# Mutating a nanobody against histidyl-tRNA synthetase

The target is histidyl-tRNA synthetase: MKYQRLSKEQFEILAEEFSKFLAVHGIDKPEWERLQSNDGDRVDELLDEFSDIIWKGVLSKVNYLENLSEHFIYLFSKEENGLELIAVEAQVAGLDLRTSEGFMWLKKNYLDDRVIYRRATKAYSEDPYIDLFELIQKGAVITKGELYLWFKDWLDKN

The starting nanobody, numbered sequentially along its chain: QVQLVESGGGLVQAGGSLRLSCAVSGRISSIGSVGWFRQAPGKEREFVAGIILSDDTTYVADSAKGRFTISRDNAKNSVYLQMDSLKPEDTALYYCAATDDGDRFLASLPFVQDYWGQGTQVTVSS

The two are predicted to dock like this:
């Protein structure tokens, strides 16, 4: 398995898609029920294969990731030659950027000398989808890129 | 594929010294940098010092400048943090970490590290 098996809740949401996947493999409902009783290894293979198809579909549509911590915002953009990173560090004691109060402080004070901006390109491994998947597993979330693009536009002009 | 094991932590009086060791094993050729991070109770992990393996360039966080020195021993596949003039605020769990990237800035970011050790406790009494 290349990524991670989907959760029970995710399989329930995707039940129609999973049924279509089984049909492509020649597995109707009675055969699926038989496999669940008699061939756990084959069931595991099918669950894992479907999960990887879903992950590949999700990862192929990712353009932006972000992660928030107490004092850092990590903003990633998927580019041809790597993941472009904008890191925003708020060197302010007691601030927590994960809270509404902390984020509002940053919106009002992004020009404060204690807010540090840095940029880099994180090189891809052999498989960029694995790189994205690993960031998501560490806690990055998929976004539409609004925050990344705002900071990028501002940093490019200044 | 890479394992990091820290050692050398302990209890020391303010003004004292400790030398931390990070033994690196596994696919060492894939690593671009090794660094030390620390975590005080109730705080996030913060960068302390790092070394870029391609050219042995070292870099140290502002809080540790002039007091801490990072080095490595290729024969032992080990990275060391020499900590001098220790202060009570240096008390923390110290982690060795590694990433594939040899970029100095990326290597200093906790979120982008690919491998972590279990940590070794450093306690500095007043």
């Amino acid at each position: 398995m290349k990524y991670q098996r989907l959760s029970k809740e995710q399989f329930e949401i995707l039940a129609e898609e999973f049924s279509k996947f089984l049909a492509v493999h020649g597995i109707d409902k009675p055969e699926w029920e038989r496999l669940q009783s008699n061939d756990g290894d084959r069931v595991d293979e099918l669950l894992d294969e479907f999960s990887d198809i879903i992950w590949k579909g999700v990862l192929s549509k990712v353009n932006y990731l972000e992660n928030l911590s107490e004092h850092f915002i990590y903003l990633f953009s998927k580019e041809e030659n790597g993941l472009e990173l904008i890191a925003v560090e708020a060197q302010v004691a007691g601030l927590d950027l994960r809270t509404s109060e902390g984020f509002m402080w940053l919106k009002k004070n992004y020009l404060d000398d204690r807010v540090i901006y840095r940029r880099a390109t994180k090189a891809y491994s052999e498989d960029p989808y694995i790189d994205l998947f690993e960031l998501i597993q560490k806690g990055a979330v998929i976004t539409k890129g609004e925050l990344y693009l705002w900071f990028k536009d501002w940093l490019d002009k200044n | 594929q890479v394992q990091l094991v820290e050692s050398g932590g302990g209890l020391v009086q303010a003004g004292g010294s400790l030398r931390l060791s990070c033994a690196v094993s596994g696919r060492i050729s894939s690593i671009g940098s090794v660094g030390w991070f620390r975590q005080a109770p109730g705080k996030e992990r913060e960068f302390v010092a790092g070394i870029i393996l391609s050219d042995d360039t070292t870099y140290v966080a502002d809080s540790a400048k002039g007091r801490f020195t990072i080095s490595r021993d290729n024969a032992k596949n080990s990275v060391y943090l020499q900590m001098d003039s220790l202060k009570p605020e240096d008390t923390a769990l110290y982690y060795c970490a590694a990433t594939d990237d040899g970029d100095r800035f990326l290597a200093s970011l906790p979120f982008v590290q690919d491998y972590w050790g279990q940590g070794t406790q450093v306690t500095v009494s007043s």

All structures and binding outcomes here are computed predictions, with no experimental measurements behind them.

## Q113R

Problem: What does Q113R, in the binder's CDR3 loop, do to affinity?

Solution: Predicted affinity falls sharply. Q113 hydrogen-bonds through its backbone to target K138, while the mutant cannot be placed reliably. A positive charge near that lysine may be unfavorable. The starting nanobody remains the working design.

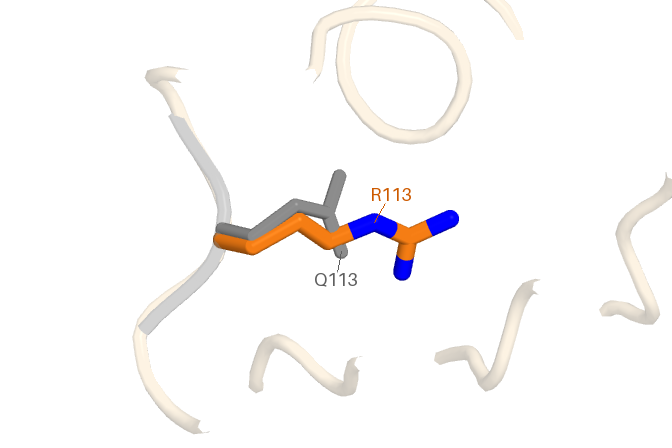
Q113R, with the old side chain gray and the new orange; target residues, blue in close-ups, are too distant to appear here. Each close-up shows one of several predicted models, with close polar atoms joined by dashes; the text follows the consensus of the predictions, so the two can differ.

## L109V

Problem: Is L109V, in CDR3, likely to hurt the interaction?

Solution: Yes, it is predicted to. L109 rests against F72 and Y74 on a target strand. Valine leaves the binding arrangement uncertain, perhaps because it is too short to reach those rings. Leucine stays.

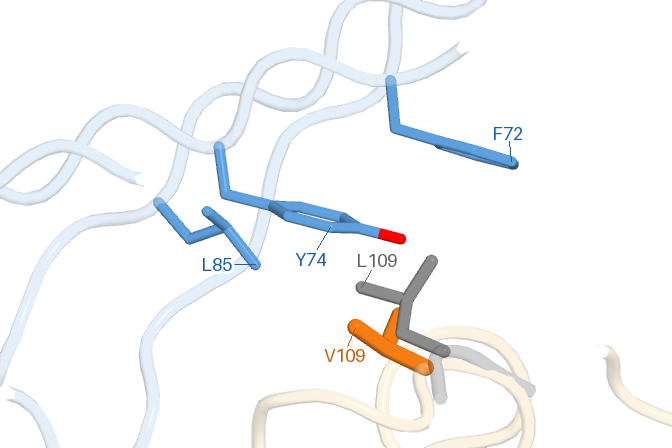
L109V beside target F72, Y74 and L85.

## F111L

Problem: Does F111L, in CDR3, sacrifice binding strength?

Solution: Yes, modelled strength drops. F111 nestles among target N67, Y74, F76, L135, K138 and A140, between strands and a helix. Leucine yields no dependable complex and probably fills this pocket less well, so it is dropped.

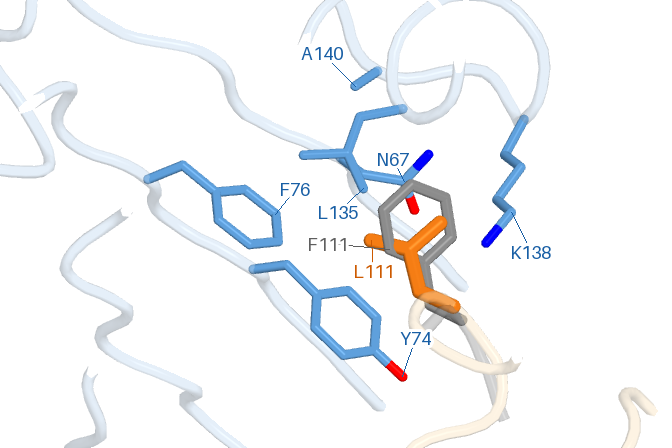
F111L among target N67, Y74, F76 and L135.

## F111Y

Problem: Does F111Y reduce the binder's hold on the target?

Solution: No, the predicted hold becomes much firmer. Tyrosine keeps most of the ring's packing and the backbone hydrogen bond to target K138, adding hydrogen bonds to the target backbone at L135 and A140. Its hydroxyl apparently satisfies polar groups lining a largely hydrophobic pocket. Elsewhere, binder D114 gains a salt bridge to target K122, while framework E44 loses some contacts. F111Y enters the working design.

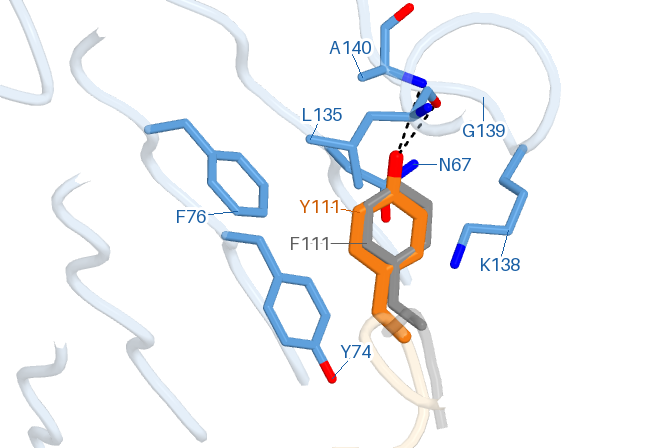
F111Y among target Y74, F76, L135, K138 and A140.

## D101N+D103N

Problem: What does D101N+D103N, in CDR3, do to affinity?

Solution: It greatly lowers computed affinity. D101 forms a salt bridge with target K122 and a hydrogen bond to the backbone of target A123; D103 grazes target A120. Neutralizing both leaves no reliable placement, though neither mutation can be blamed individually. Both are discarded.

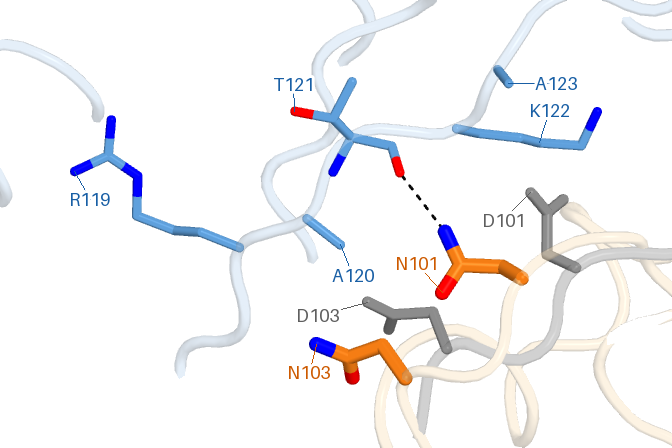
D101N+D103N beside target A120, K122 and A123.

## S108Q+Y111F

Problem: Is S108Q+Y111F, in CDR3, likely to hurt the interaction?

Solution: Yes, the prediction is far worse. S108 brushes target R118, whereas glutamine finds no lasting partner. Phenylalanine retains the pocket packing but loses tyrosine's hydrogen bonds. The binder shifts, breaking D101's bridge to target K122. This fits the hydroxyl's importance, although S108Q may contribute. Neither is kept.

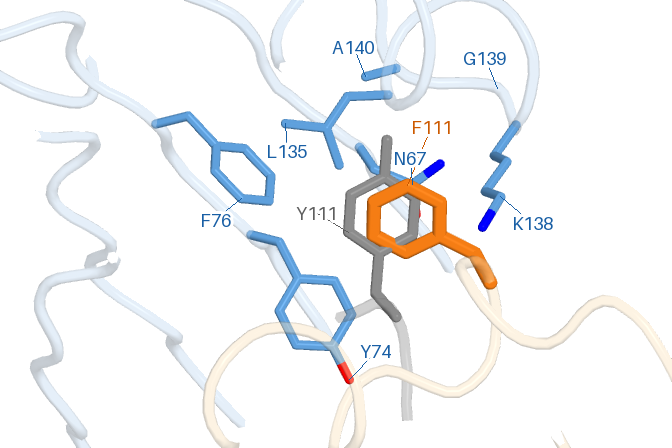
Y111F among target Y74, F76, L135 and A140.

## L109F

Problem: Does L109F sacrifice binding strength?

Solution: Yes, much of the predicted strength goes. L109 now contacts target F72, Y74 and A87, and phenylalanine gives no convincing complex. Since smaller valine also loses, fit seems to matter beyond hydrophobicity. Leucine stays.

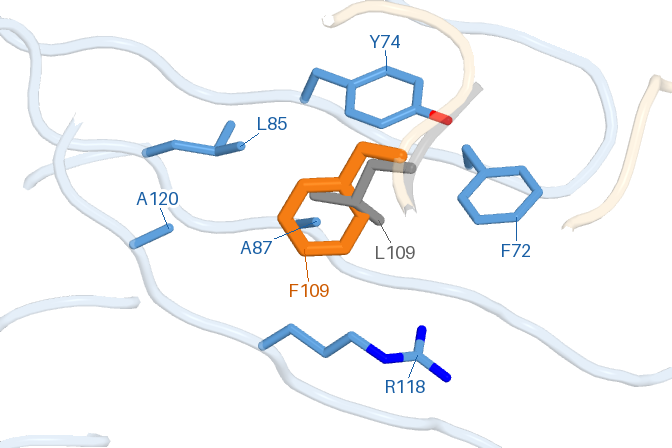
L109F beside target F72, Y74 and A87.

## I52R

Problem: Does I52R, in CDR2, reduce the binder's hold?

Solution: Yes, the modelled hold weakens greatly. I52 has no consistent target partner, and the mutant's placement is uncertain, so contacts do not explain the loss. The candidate is set aside.

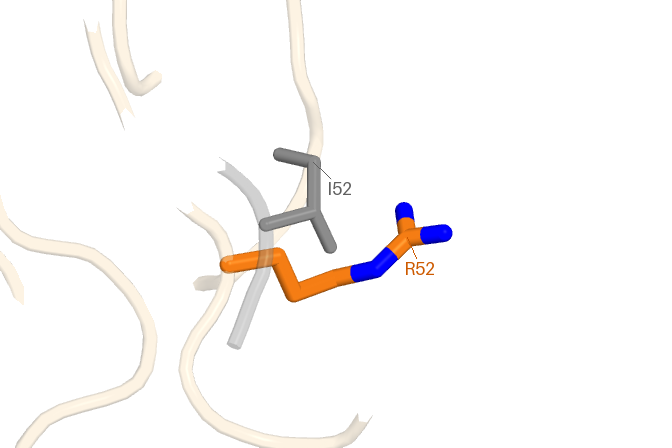
I52R, with no target residue near enough to draw.

## L106E

Problem: What does L106E, in CDR3, do to affinity?

Solution: Expected affinity plunges. L106 lies against target strand residues A120 and K122; with glutamate, no clear arrangement emerges. Despite the nearby lysine, this spot probably needs nonpolar packing. L106 is retained.

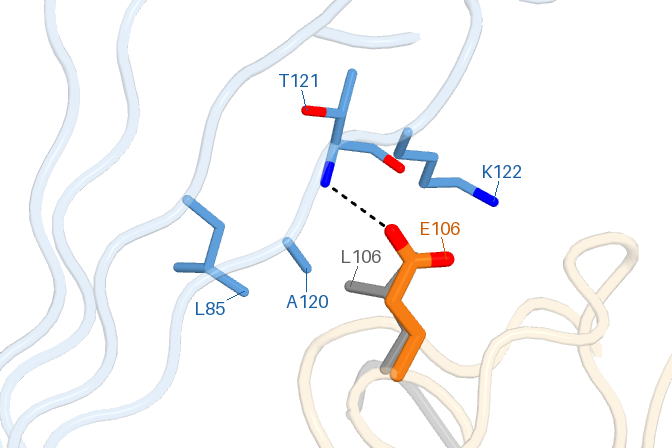
L106E beside target L85, A120 and K122.

## Y111N+V112A

Problem: Is Y111N+V112A, in CDR3, likely to hurt the interaction?

Solution: Yes, severe harm is predicted. Y111 fills its pocket, and V112 touches target F76 and K122. Shrinking both leaves the complex unresolved, plausibly through lost packing, but their effects cannot be separated. Neither carries forward.

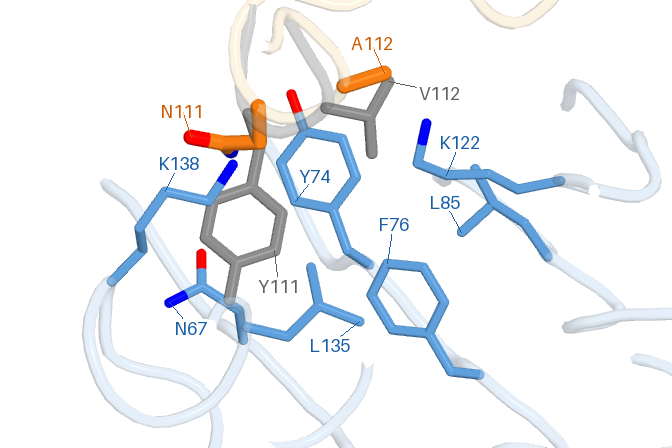
Y111N+V112A, overlaid on the working design's pose, near target Y74, F76, K122 and L135.

## D114E

Problem: Does D114E, in CDR3, sacrifice binding strength?

Solution: Yes, computed strength falls steeply. Both acids form a salt bridge with target K122, so the contacts offer no explanation, though the longer chain might strain the loop. Aspartate stays.

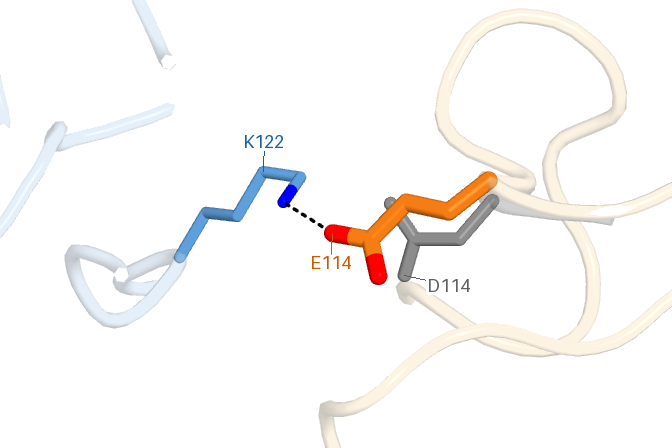
D114E beside target K122.

## L106D

Problem: Does L106D reduce the binder's hold?

Solution: Yes, the predicted hold is far weaker. Trading leucine's packing against target A120 and K122 for a short acid leaves no trustworthy placement. As with glutamate, burying a charge may be costly. The mutation is dropped.

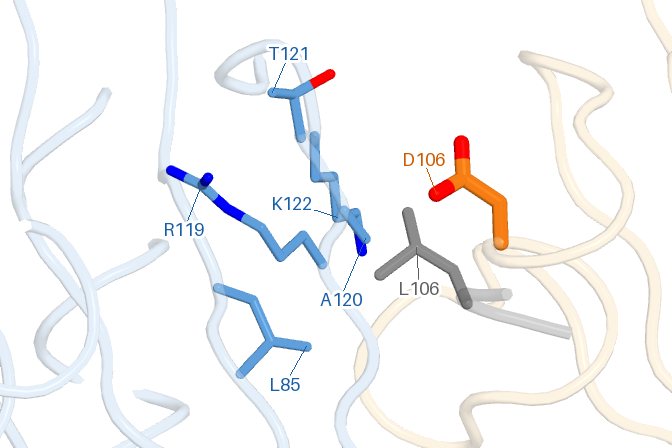
L106D beside target L85, A120 and K122.

## L106I

Problem: What does L106I do to affinity?

Solution: Modelled affinity drops sharply. Isoleucine matches leucine's size and hydrophobicity, yet gives no settled complex. It branches nearer the backbone, suggesting that the target surface at A120 and K122 selects for shape too. Leucine remains.

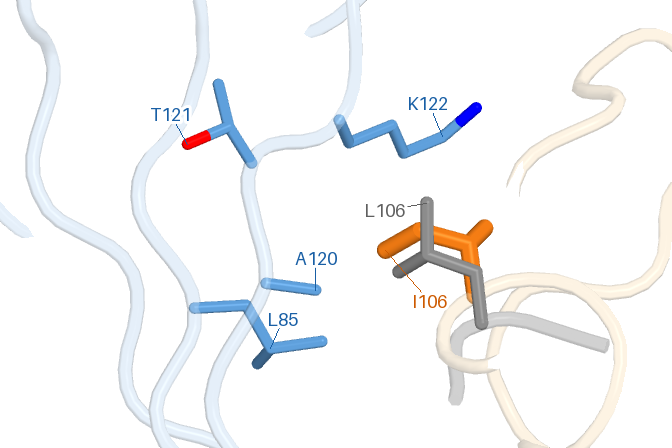
L106I beside target L85, A120 and K122.

## L109Y

Problem: Is L109Y likely to hurt the interaction?

Solution: Yes, the expected loss is large, and the binder's position becomes uncertain. Like phenylalanine, tyrosine may crowd the space leucine occupies against target F72, Y74 and A87. The working design is unchanged.

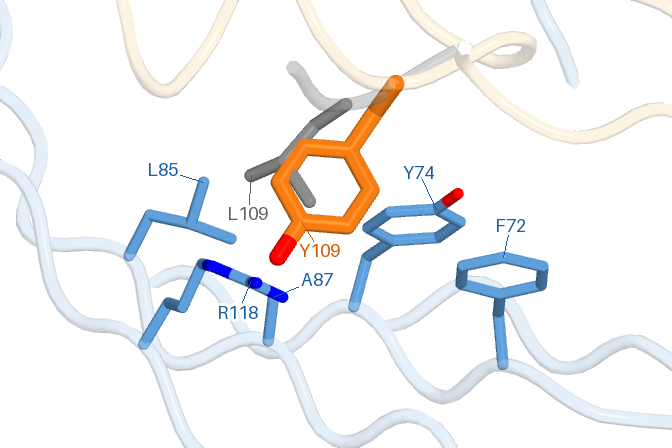
L109Y beside target F72, Y74 and A87.

## D100R

Problem: Does D100R, in CDR3, sacrifice binding strength?

Solution: No, predicted strength improves. D100 has no stable target partner. The longer arginine forms a salt bridge with target D131, hydrogen-bonds to the backbone of target A123, and lies along target loop residues Y124 and S125. These gains apparently outweigh its proximity to the target's positive K122. Binder R27, in CDR1, also gains a bridge to target E126, and binder T99 a hydrogen bond to target K122. D100R joins the working design.

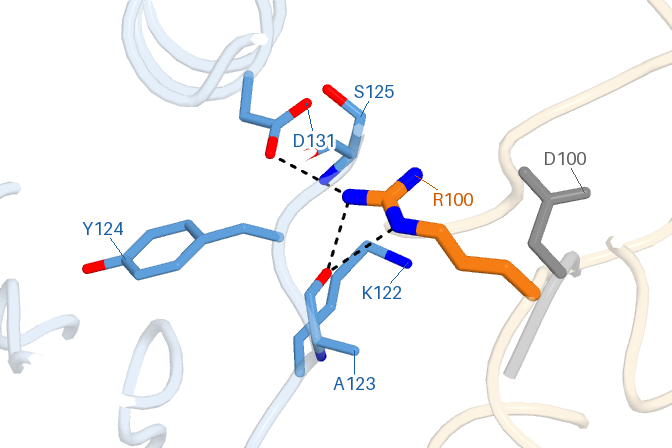
D100R beside target K122, A123, Y124, S125 and D131.

## D101K+F105L

Problem: Does D101K+F105L, in CDR3, reduce the binder's hold?

Solution: No, the computed hold becomes firmer. Lysine gives up D101's bridge to target K122 and hydrogen bond to target A123, which it only grazes. F105 packs against target A87 and R118, whereas leucine merely skims target R118 through A120. Elsewhere, binder E44 regains hydrogen bonds to target S69 and H71, and binder D103 settles against target A120, while some other packing is lost. The contacts do not clearly explain the gain, and neither mutation earns individual credit. Both are kept.

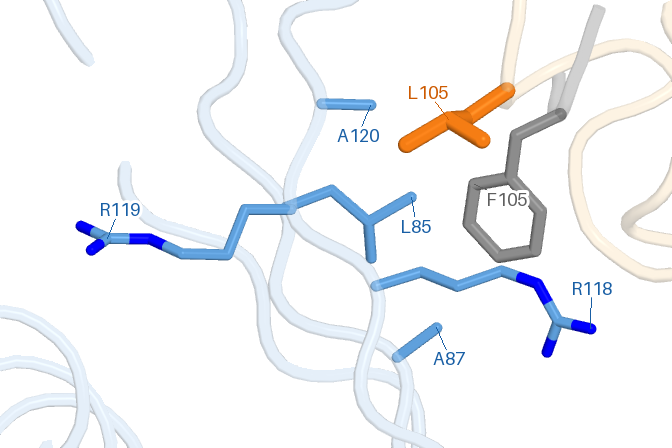
F105L beside target A87, R118, R119 and A120.

## F111Y+D100R+D101K+F105L

The best design overall, predicted to bind far better than the start: QVQLVESGGGLVQAGGSLRLSCAVSGRISSIGSVGWFRQAPGKEREFVAGIILSDDTTYVADSAKGRFTISRDNAKNSVYLQMDSLKPEDTALYYCAATRKGDRLLASLPYVQDYWGQGTQVTVSS

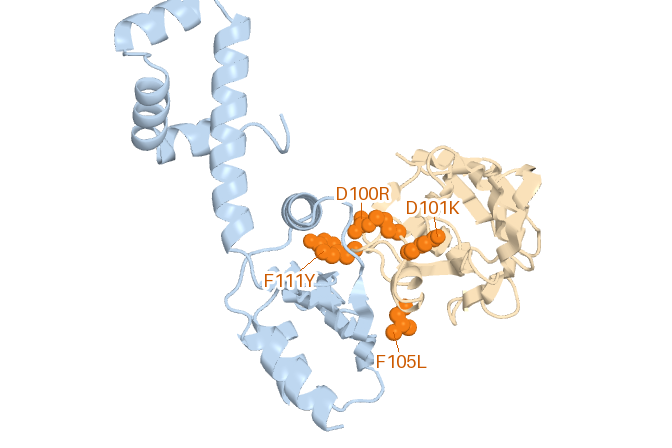
The final complex, with the target pale blue, the binder pale orange and the mutated side chains as orange spheres.

The predictions favor an interface carried by CDR3. At binder position 111 they favor tyrosine, whose ring fills the pocket while its hydroxyl reaches the target backbone. Leucines at 106 and 109, along with V112, cover the target's strands. Around this core, binder R100, D114 and R27 pair with target D131, K122 and E126 respectively, and framework E44 hydrogen-bonds to the target loop at S69 through H71. Binder K101 and L105 are supported only as a pair.

The predictions argue against acids or isoleucine at binder position 106, valine or aromatic rings at 109, losing the ring at 111, arginine at 52 or 113, glutamate at 114, and paired asparagines at 101 and 103. Even conservative substitutions can be costly against this target, which appears to demand the shape of a side chain as much as its chemistry.